Side-chain swaps in a minibinder for a YpoC-like protein

The target was a YpoC-like domain-containing protein from Bacillaceae, and the sequence used may represent just one domain of it.

Target sequence: MSKPNSVEYQRYFAEWIQLKGHLVLSFKVKNDARNELMEQGINLLTVIIDNATGITPINFSDRITFIKQNKNNYTAFRQLDELFKEMKKKIAVMLILKK

Starting binder, a 94-residue minibinder: MSEKELIEKYLKEAKKAIKEFLEFLKKNKDNLDKAEIIKLFTEFVKKLQKRKLKFLVNNSLSPEFTDKFFEKWSDIMYDFLMEFWEILEEKEEQ

The site was mostly helical, running across target Asp62, Arg63, Phe66, Tyr74, Thr75 and Arg78 to Glu82, with Ile58 and Asn59 in a loop alongside. The binder met it with its second helix (including positions 45 to 57) and its third (including 63 to 70). Every structure and binding outcome here was computed, and none was measured.

All swaps were in the binder. Each mutant was built on and compared with the template, meaning the best design up to that point.

1. Pro63Met likely favored complex formation. The proline had touched only target Tyr74, while methionine kept that contact and reached target Lys28 as well. A longer, flexible, nonpolar side chain probably covered more of this patch. The mutant became the template.

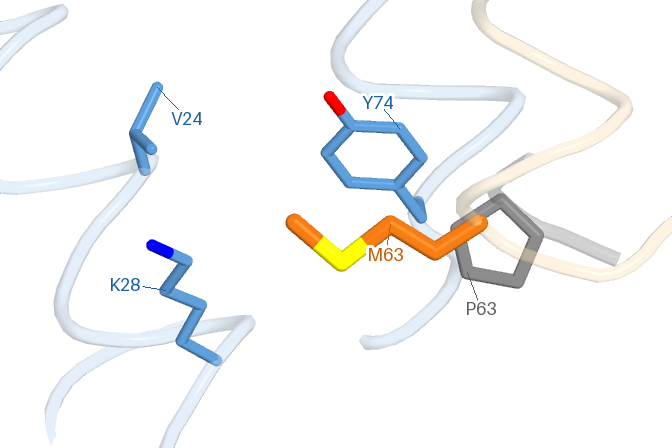
Pro63Met beside target Val24, Lys28 and Tyr74, with the old side chain gray, the new one orange and target residues blue. Each close-up shows one of several predicted models, with close polar atoms joined by dashes; the text counts only contacts that most of the models share.

2. In this model, Gln49Tyr + Ser60Asn + Thr66Ser appeared to leave the binder worse at binding the target. Tyrosine still lay against target Ile58 and Arg63 but let go of Asn59, and Asn60 found a hydrogen bond to target Asn73. Serine kept the hydrogen bond to target Thr75 but no longer packed against it or Arg78. Losing threonine's methyl group may have mattered, though the swaps were not separated.

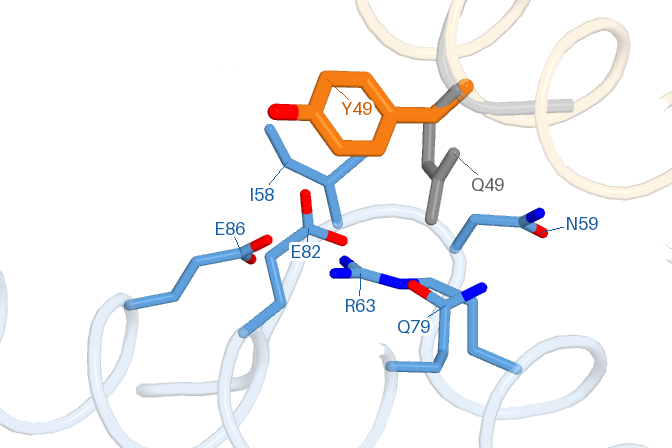
Gln49Tyr with target Ile58, Asn59 and Arg63.

3. For Lys46Ile + Lys50Thr + Thr66Glu, the prediction was strongly unfavorable. Ile46 added target Asn59 to its contact with Ile58, but the short Thr50 lost Asn59 and had no steady partner. Glu66 kept threonine's contacts. Binder Leu53 slid from target Asp62 and Arg63 toward Gln79, suggesting that the second helix sat differently.

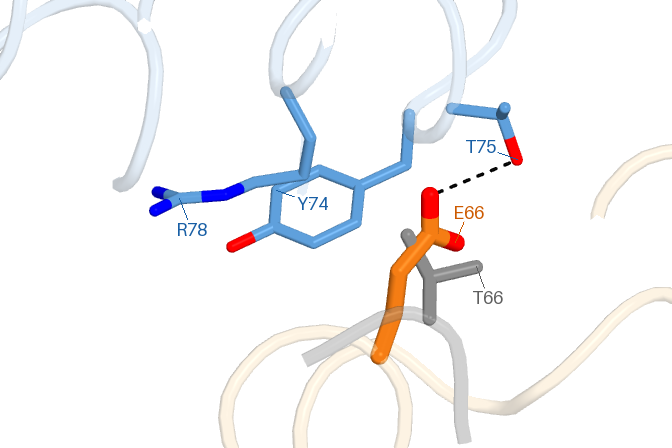
Thr66Glu with target Tyr74, Thr75 and Arg78.

4. Lys52Gln + Met63Phe + Glu93Lys likely disfavored complex formation by a wide margin. Locally, things looked promising: Gln52 hydrogen-bonded to target Gln79, and Phe63 added target Phe27 to methionine's partners. Position 93 stayed clear of the interface. However, binder Gln49, Lys50 and Leu53 lost their respective contacts with target Ile58, Asn59 and Asp62, which may have outweighed the gains.

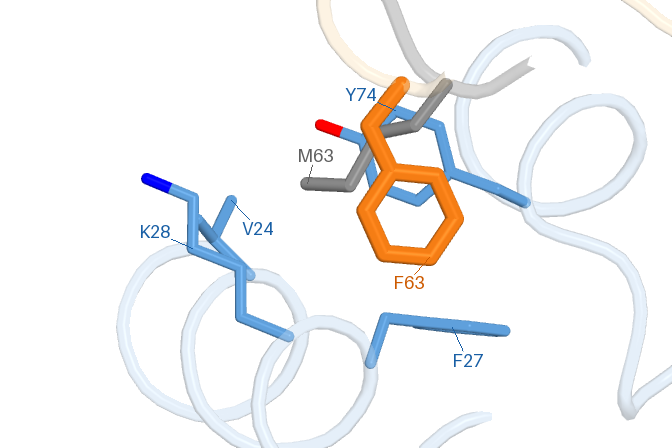
Met63Phe with target Phe27, Lys28 and Tyr74.

5. Val45Phe + Leu53Arg + Thr66Trp appeared to leave the modelled binder far worse at binding. It could not be placed on the target with confidence, so the new contacts were unknown. All the swaps enlarged interface side chains, and Arg53 brought positive charge to a position that had rested on target Arg63 and Phe66. Crowding and repulsion were both plausible.

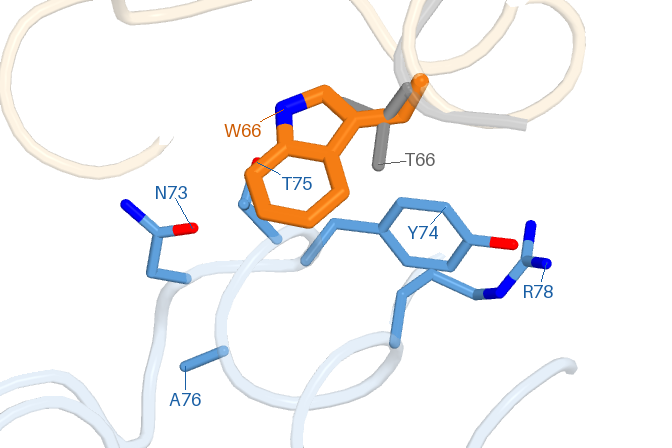
Thr66Trp laid onto the earlier design's pose, near target Tyr74, Thr75 and Arg78.

6. Lys46Gln by itself was predicted to be unfavorable. Glutamine leaned on target Ile58 just as lysine had. The swap removed a positive charge, but the contacts offered no explanation for the drop.

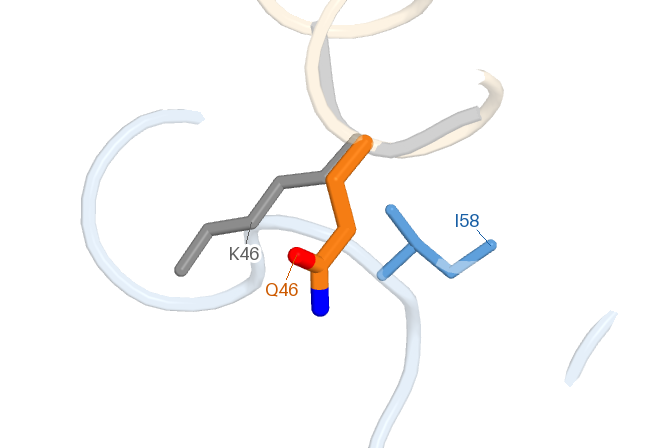
Lys46Gln next to target Ile58.

7. Phe70Gln likely made complex formation much less favorable. The ring had lain against target Arg78 and Glu82, whereas glutamine kept Arg78, lost Glu82 and hydrogen-bonded to Gln79. The second helix also shed contacts with target Ile58, Asn59 and Asp62. Charged side chains have nonpolar stems, and phenylalanine probably covered these in a way that a new hydrogen bond could not replace.

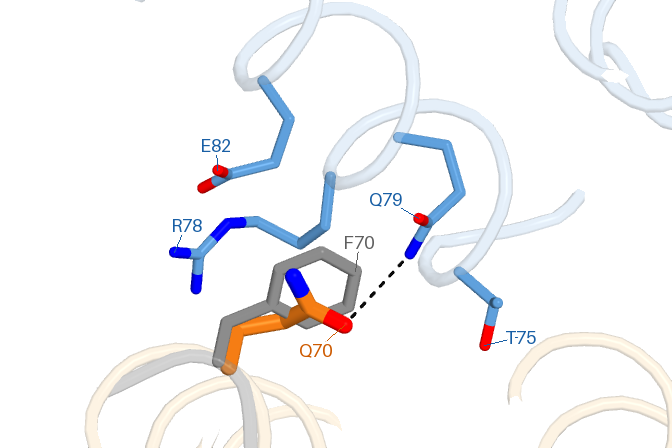
Phe70Gln with target Arg78, Gln79 and Glu82.

8. In the model, Lys46Gln + Gln49Tyr + Lys52Gln appeared to make the binder better at binding. Gln46 traded packing on target Ile58 for a hydrogen bond to the Asn59 backbone, while Tyr49 covered Ile58 and Arg63. Gln52 hydrogen-bonded to target Gln79, where lysine had only grazed Glu82. Binder Lys50 now engaged target Asn59 and Asp62 through a hydrogen bond and a salt bridge, and binder Met63 reached target Phe27. Each swap had appeared in a losing mutant, Lys46Gln on its own, so the benefit seemed to depend on context. All three were carried into the new template.

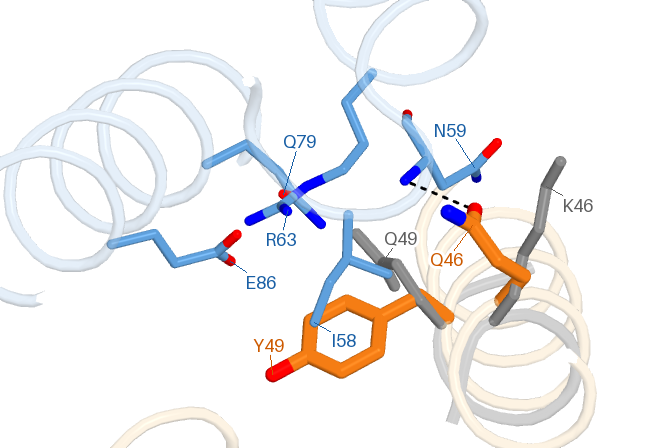
Gln49Tyr and Lys46Gln with target Ile58, Asn59 and Arg63.

9. The computed effect of Lys50Ala was unfavorable. Alanine only brushed target Asn59, giving up the hydrogen bond to it and the salt bridge to Asp62. With no other contact changes, this suggested that lysine's reach and charged tip were useful here.

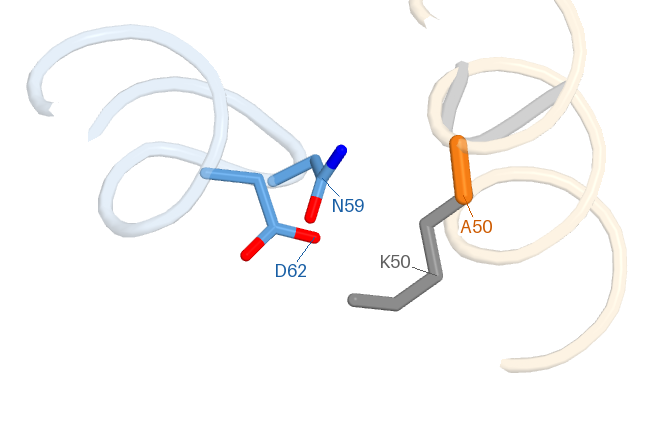
Lys50Ala with target Asn59 and Asp62.

10. Val45Arg + Tyr49Arg + Gln52Lys likely disfavored complex formation heavily. Arg45 stayed on target Ile58. Arg49 formed salt bridges with target Glu82 and Glu86 but sat close to the like-charged Arg63, and Lys52 exchanged the Gln79 hydrogen bond for a salt bridge to Glu82. Binder Gln46 and Lys50 lost their polar links to the Asn59 and Asp62 region of the target. The new charge pairs apparently did not compensate.

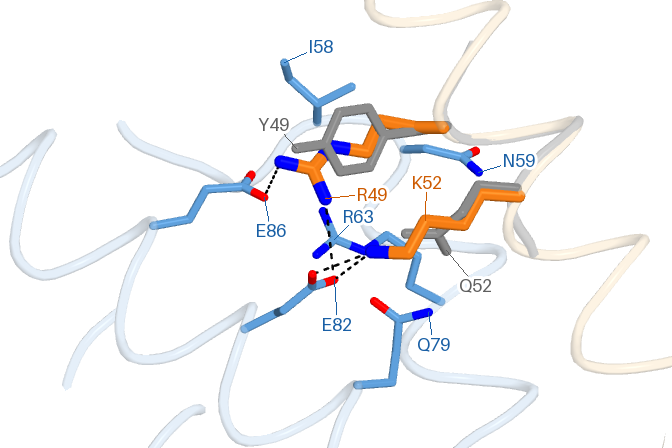
Tyr49Arg and Gln52Lys with target Arg63, Gln79, Glu82 and Glu86.

11. With Lys50Glu + Leu53Phe + Phe70Met, the modelled binder appeared far worse at binding. Glu50 merely touched target Asn59, and its negative charge could not pair with Asp62. Phe53 kept leucine's partners and added target Gln79, which Met70 lost. Binder Val45 also left target Ile58. The charge reversal was one suspect, but a bulkier Phe53 or the missing ring at 70 could have contributed.

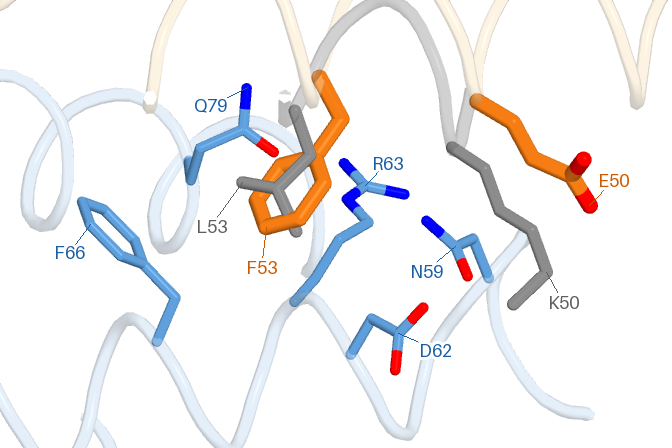
Leu53Phe and Lys50Glu with target Asn59, Asp62, Arg63 and Phe66.

12. Thr66Glu alone came out as unfavorable in the prediction. Glutamate kept target Tyr74 and Thr75, hydrogen bond included, but lost Arg78 despite their opposite charges. New contacts appeared elsewhere, while binder Gln46 and Lys50 lost their bonds to target Asn59, and Lys50 its salt bridge to Asp62. Compact threonine may have allowed a better overall seating.

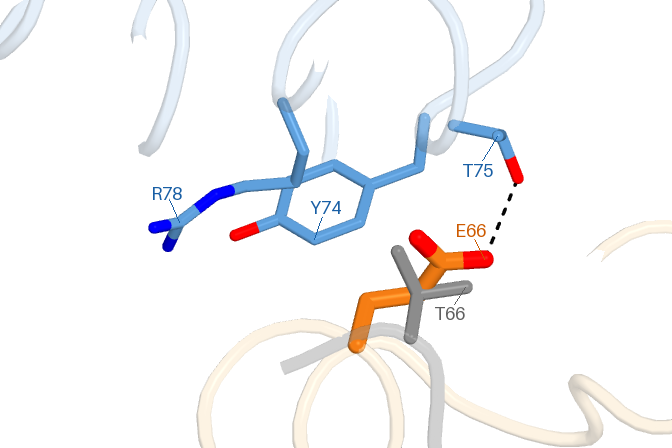
Thr66Glu among target Tyr74, Thr75 and Arg78.

13. Tyr49Met + Met63Ile + Glu89Lys likely worked against complex formation. Met49 held target Ile58 but lost Arg63. The shorter, branched Ile63 touched only target Tyr74, giving up Phe27 and Lys28, and position 89 had no steady partner before or after. Reduced coverage at both patches probably accounted for the decline.

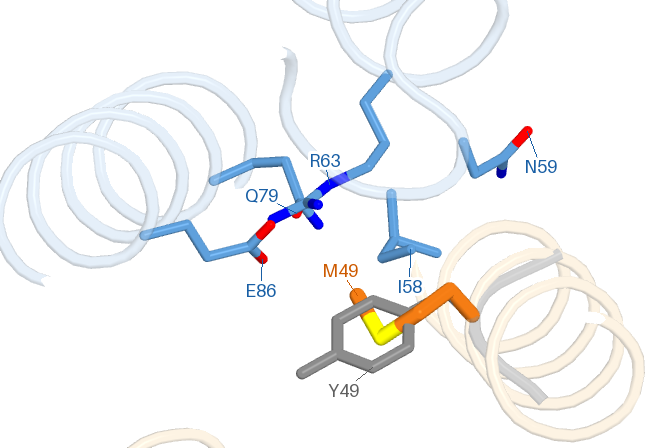
Tyr49Met with target Ile58 and Arg63.

14. Gln46Arg + Tyr49Phe + Asp67Asn appeared, in this model, to weaken binding. Arg46 gave up the backbone hydrogen bond and paired with target Asp62, while binder Lys50 lost both Asp62 and its hydrogen bond to Asn59. Phe49 kept tyrosine's partners and added target Asn59. Neutral Asn67 still hydrogen-bonded to target Tyr74 but could not keep the salt bridge to Arg78. The polar losses may have exceeded what arginine supplied.

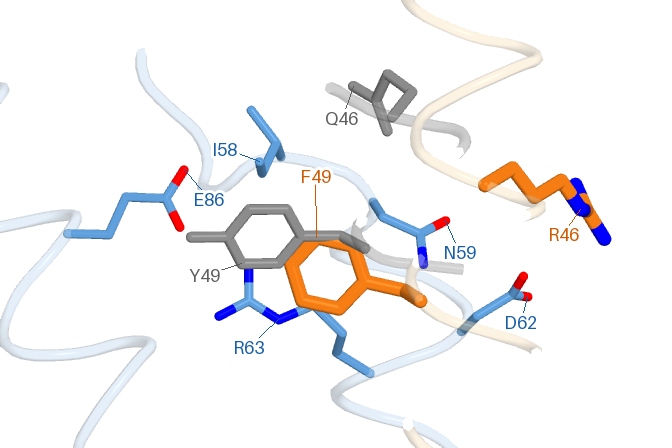
Tyr49Phe and Gln46Arg with target Ile58, Asn59, Asp62 and Arg63.

15. The predicted effect of Gln46Met + Tyr49Phe + Gln52Met was very unfavorable. Phe49 packed on target Ile58 and Arg63 as tyrosine had, but the methionines hardly met the target. The glutamines' hydrogen bonds to target Asn59 and Gln79 disappeared, as did binder Lys50's polar links. Methionine has a similar length to glutamine but no amide, so these positions seemed to need more than reach.

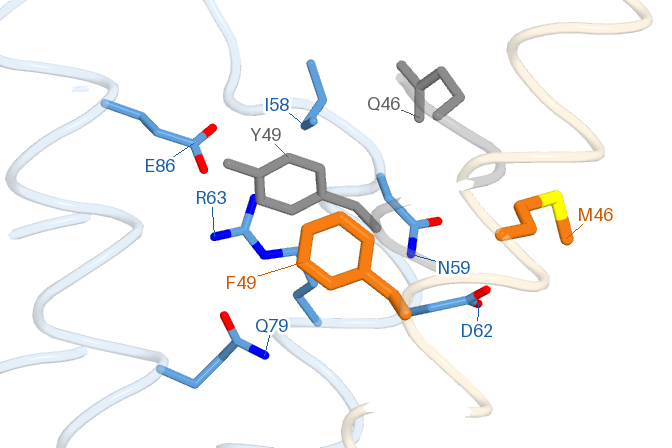
Tyr49Phe and Gln46Met with target Ile58, Asn59, Asp62 and Arg63.

16. Val57Lys likely left complex formation about the same. Lysine packed on target Phe66 as valine had, presumably with its hydrocarbon stem. The swap was not kept.

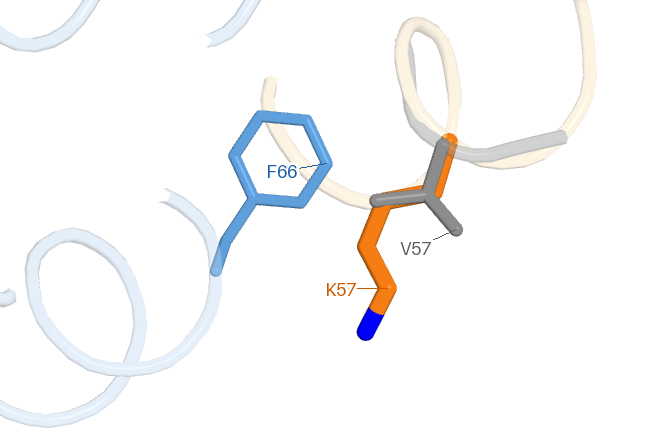
Val57Lys against target Phe66.

17. In the model, Val45Leu + Leu56Arg + Phe70Tyr appeared to leave the binder much worse at binding. Leu45 stayed on target Ile58, Arg56 added a hydrogen bond to target Thr75, and Tyr70 hydrogen-bonded to target Gln79 while still covering Arg78 and Glu82. Yet binder Thr66 lost its hydrogen bond to Thr75, and Gln46 and Lys50 lost theirs to Asn59. The new bonds may have come at the expense of better ones, though no single swap could be blamed.

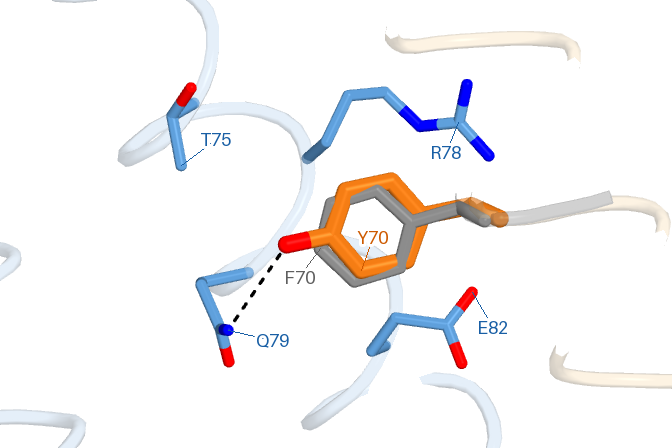
Phe70Tyr with target Arg78, Gln79 and Glu82.

The best design was mutant 8, carrying Lys46Gln + Gln49Tyr + Lys52Gln + Pro63Met. Its predicted binding was far better than the starting design's, and its interface was modelled with confidence.

Final sequence: MSEKELIEKYLKEAKKAIKEFLEFLKKNKDNLDKAEIIKLFTEFVQKLYKRQLKFLVNNSLSMEFTDKFFEKWSDIMYDFLMEFWEILEEKEEQ

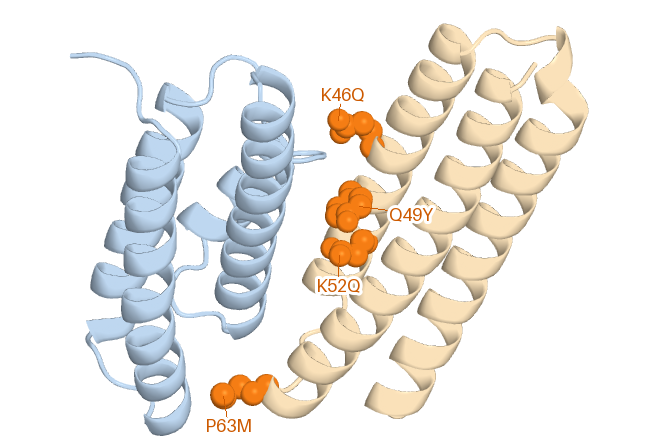
The final complex, with the target pale blue, the binder pale orange and side chains that differ from the start as orange spheres.

On the binder's second helix, the predictions favored polar groups around a nonpolar center. Gln46 bonded to the target's Asn59 backbone, Lys50 to Asn59 and Asp62, and Gln52 to Gln79. Tyr49 covered target Ile58 and Arg63, Leu53 lay across Asp62, Arg63 and Phe66, and Val45 and Leu56 rested on Ile58 and Thr75. The long, positive Lys50 had support from a single swap, while Gln46, Tyr49 and Gln52 were favored only as a set. Position 57 accepted valine or lysine.

On the third helix, the predictions favored a long, flexible methionine at 63 for target Phe27, Lys28 and Tyr74, a compact threonine at 66 for Thr75, and phenylalanine at 70 for Arg78, Gln79 and Glu82. Keeping the acidic Asp67 opposite target Arg78 also looked sensible, though it was never changed alone.

The predictions argued against shortening Lys50, putting glutamate at 66 or replacing the ring at 70 with glutamine. Less certainly, they argued against added bulk at 53 and 66, clustered positive charge near target Arg63, and nonpolar replacements for the glutamines. Above all, they seldom favored a new hydrogen bond or salt bridge that came with a looser hold on target Ile58, Asn59 and Asp62.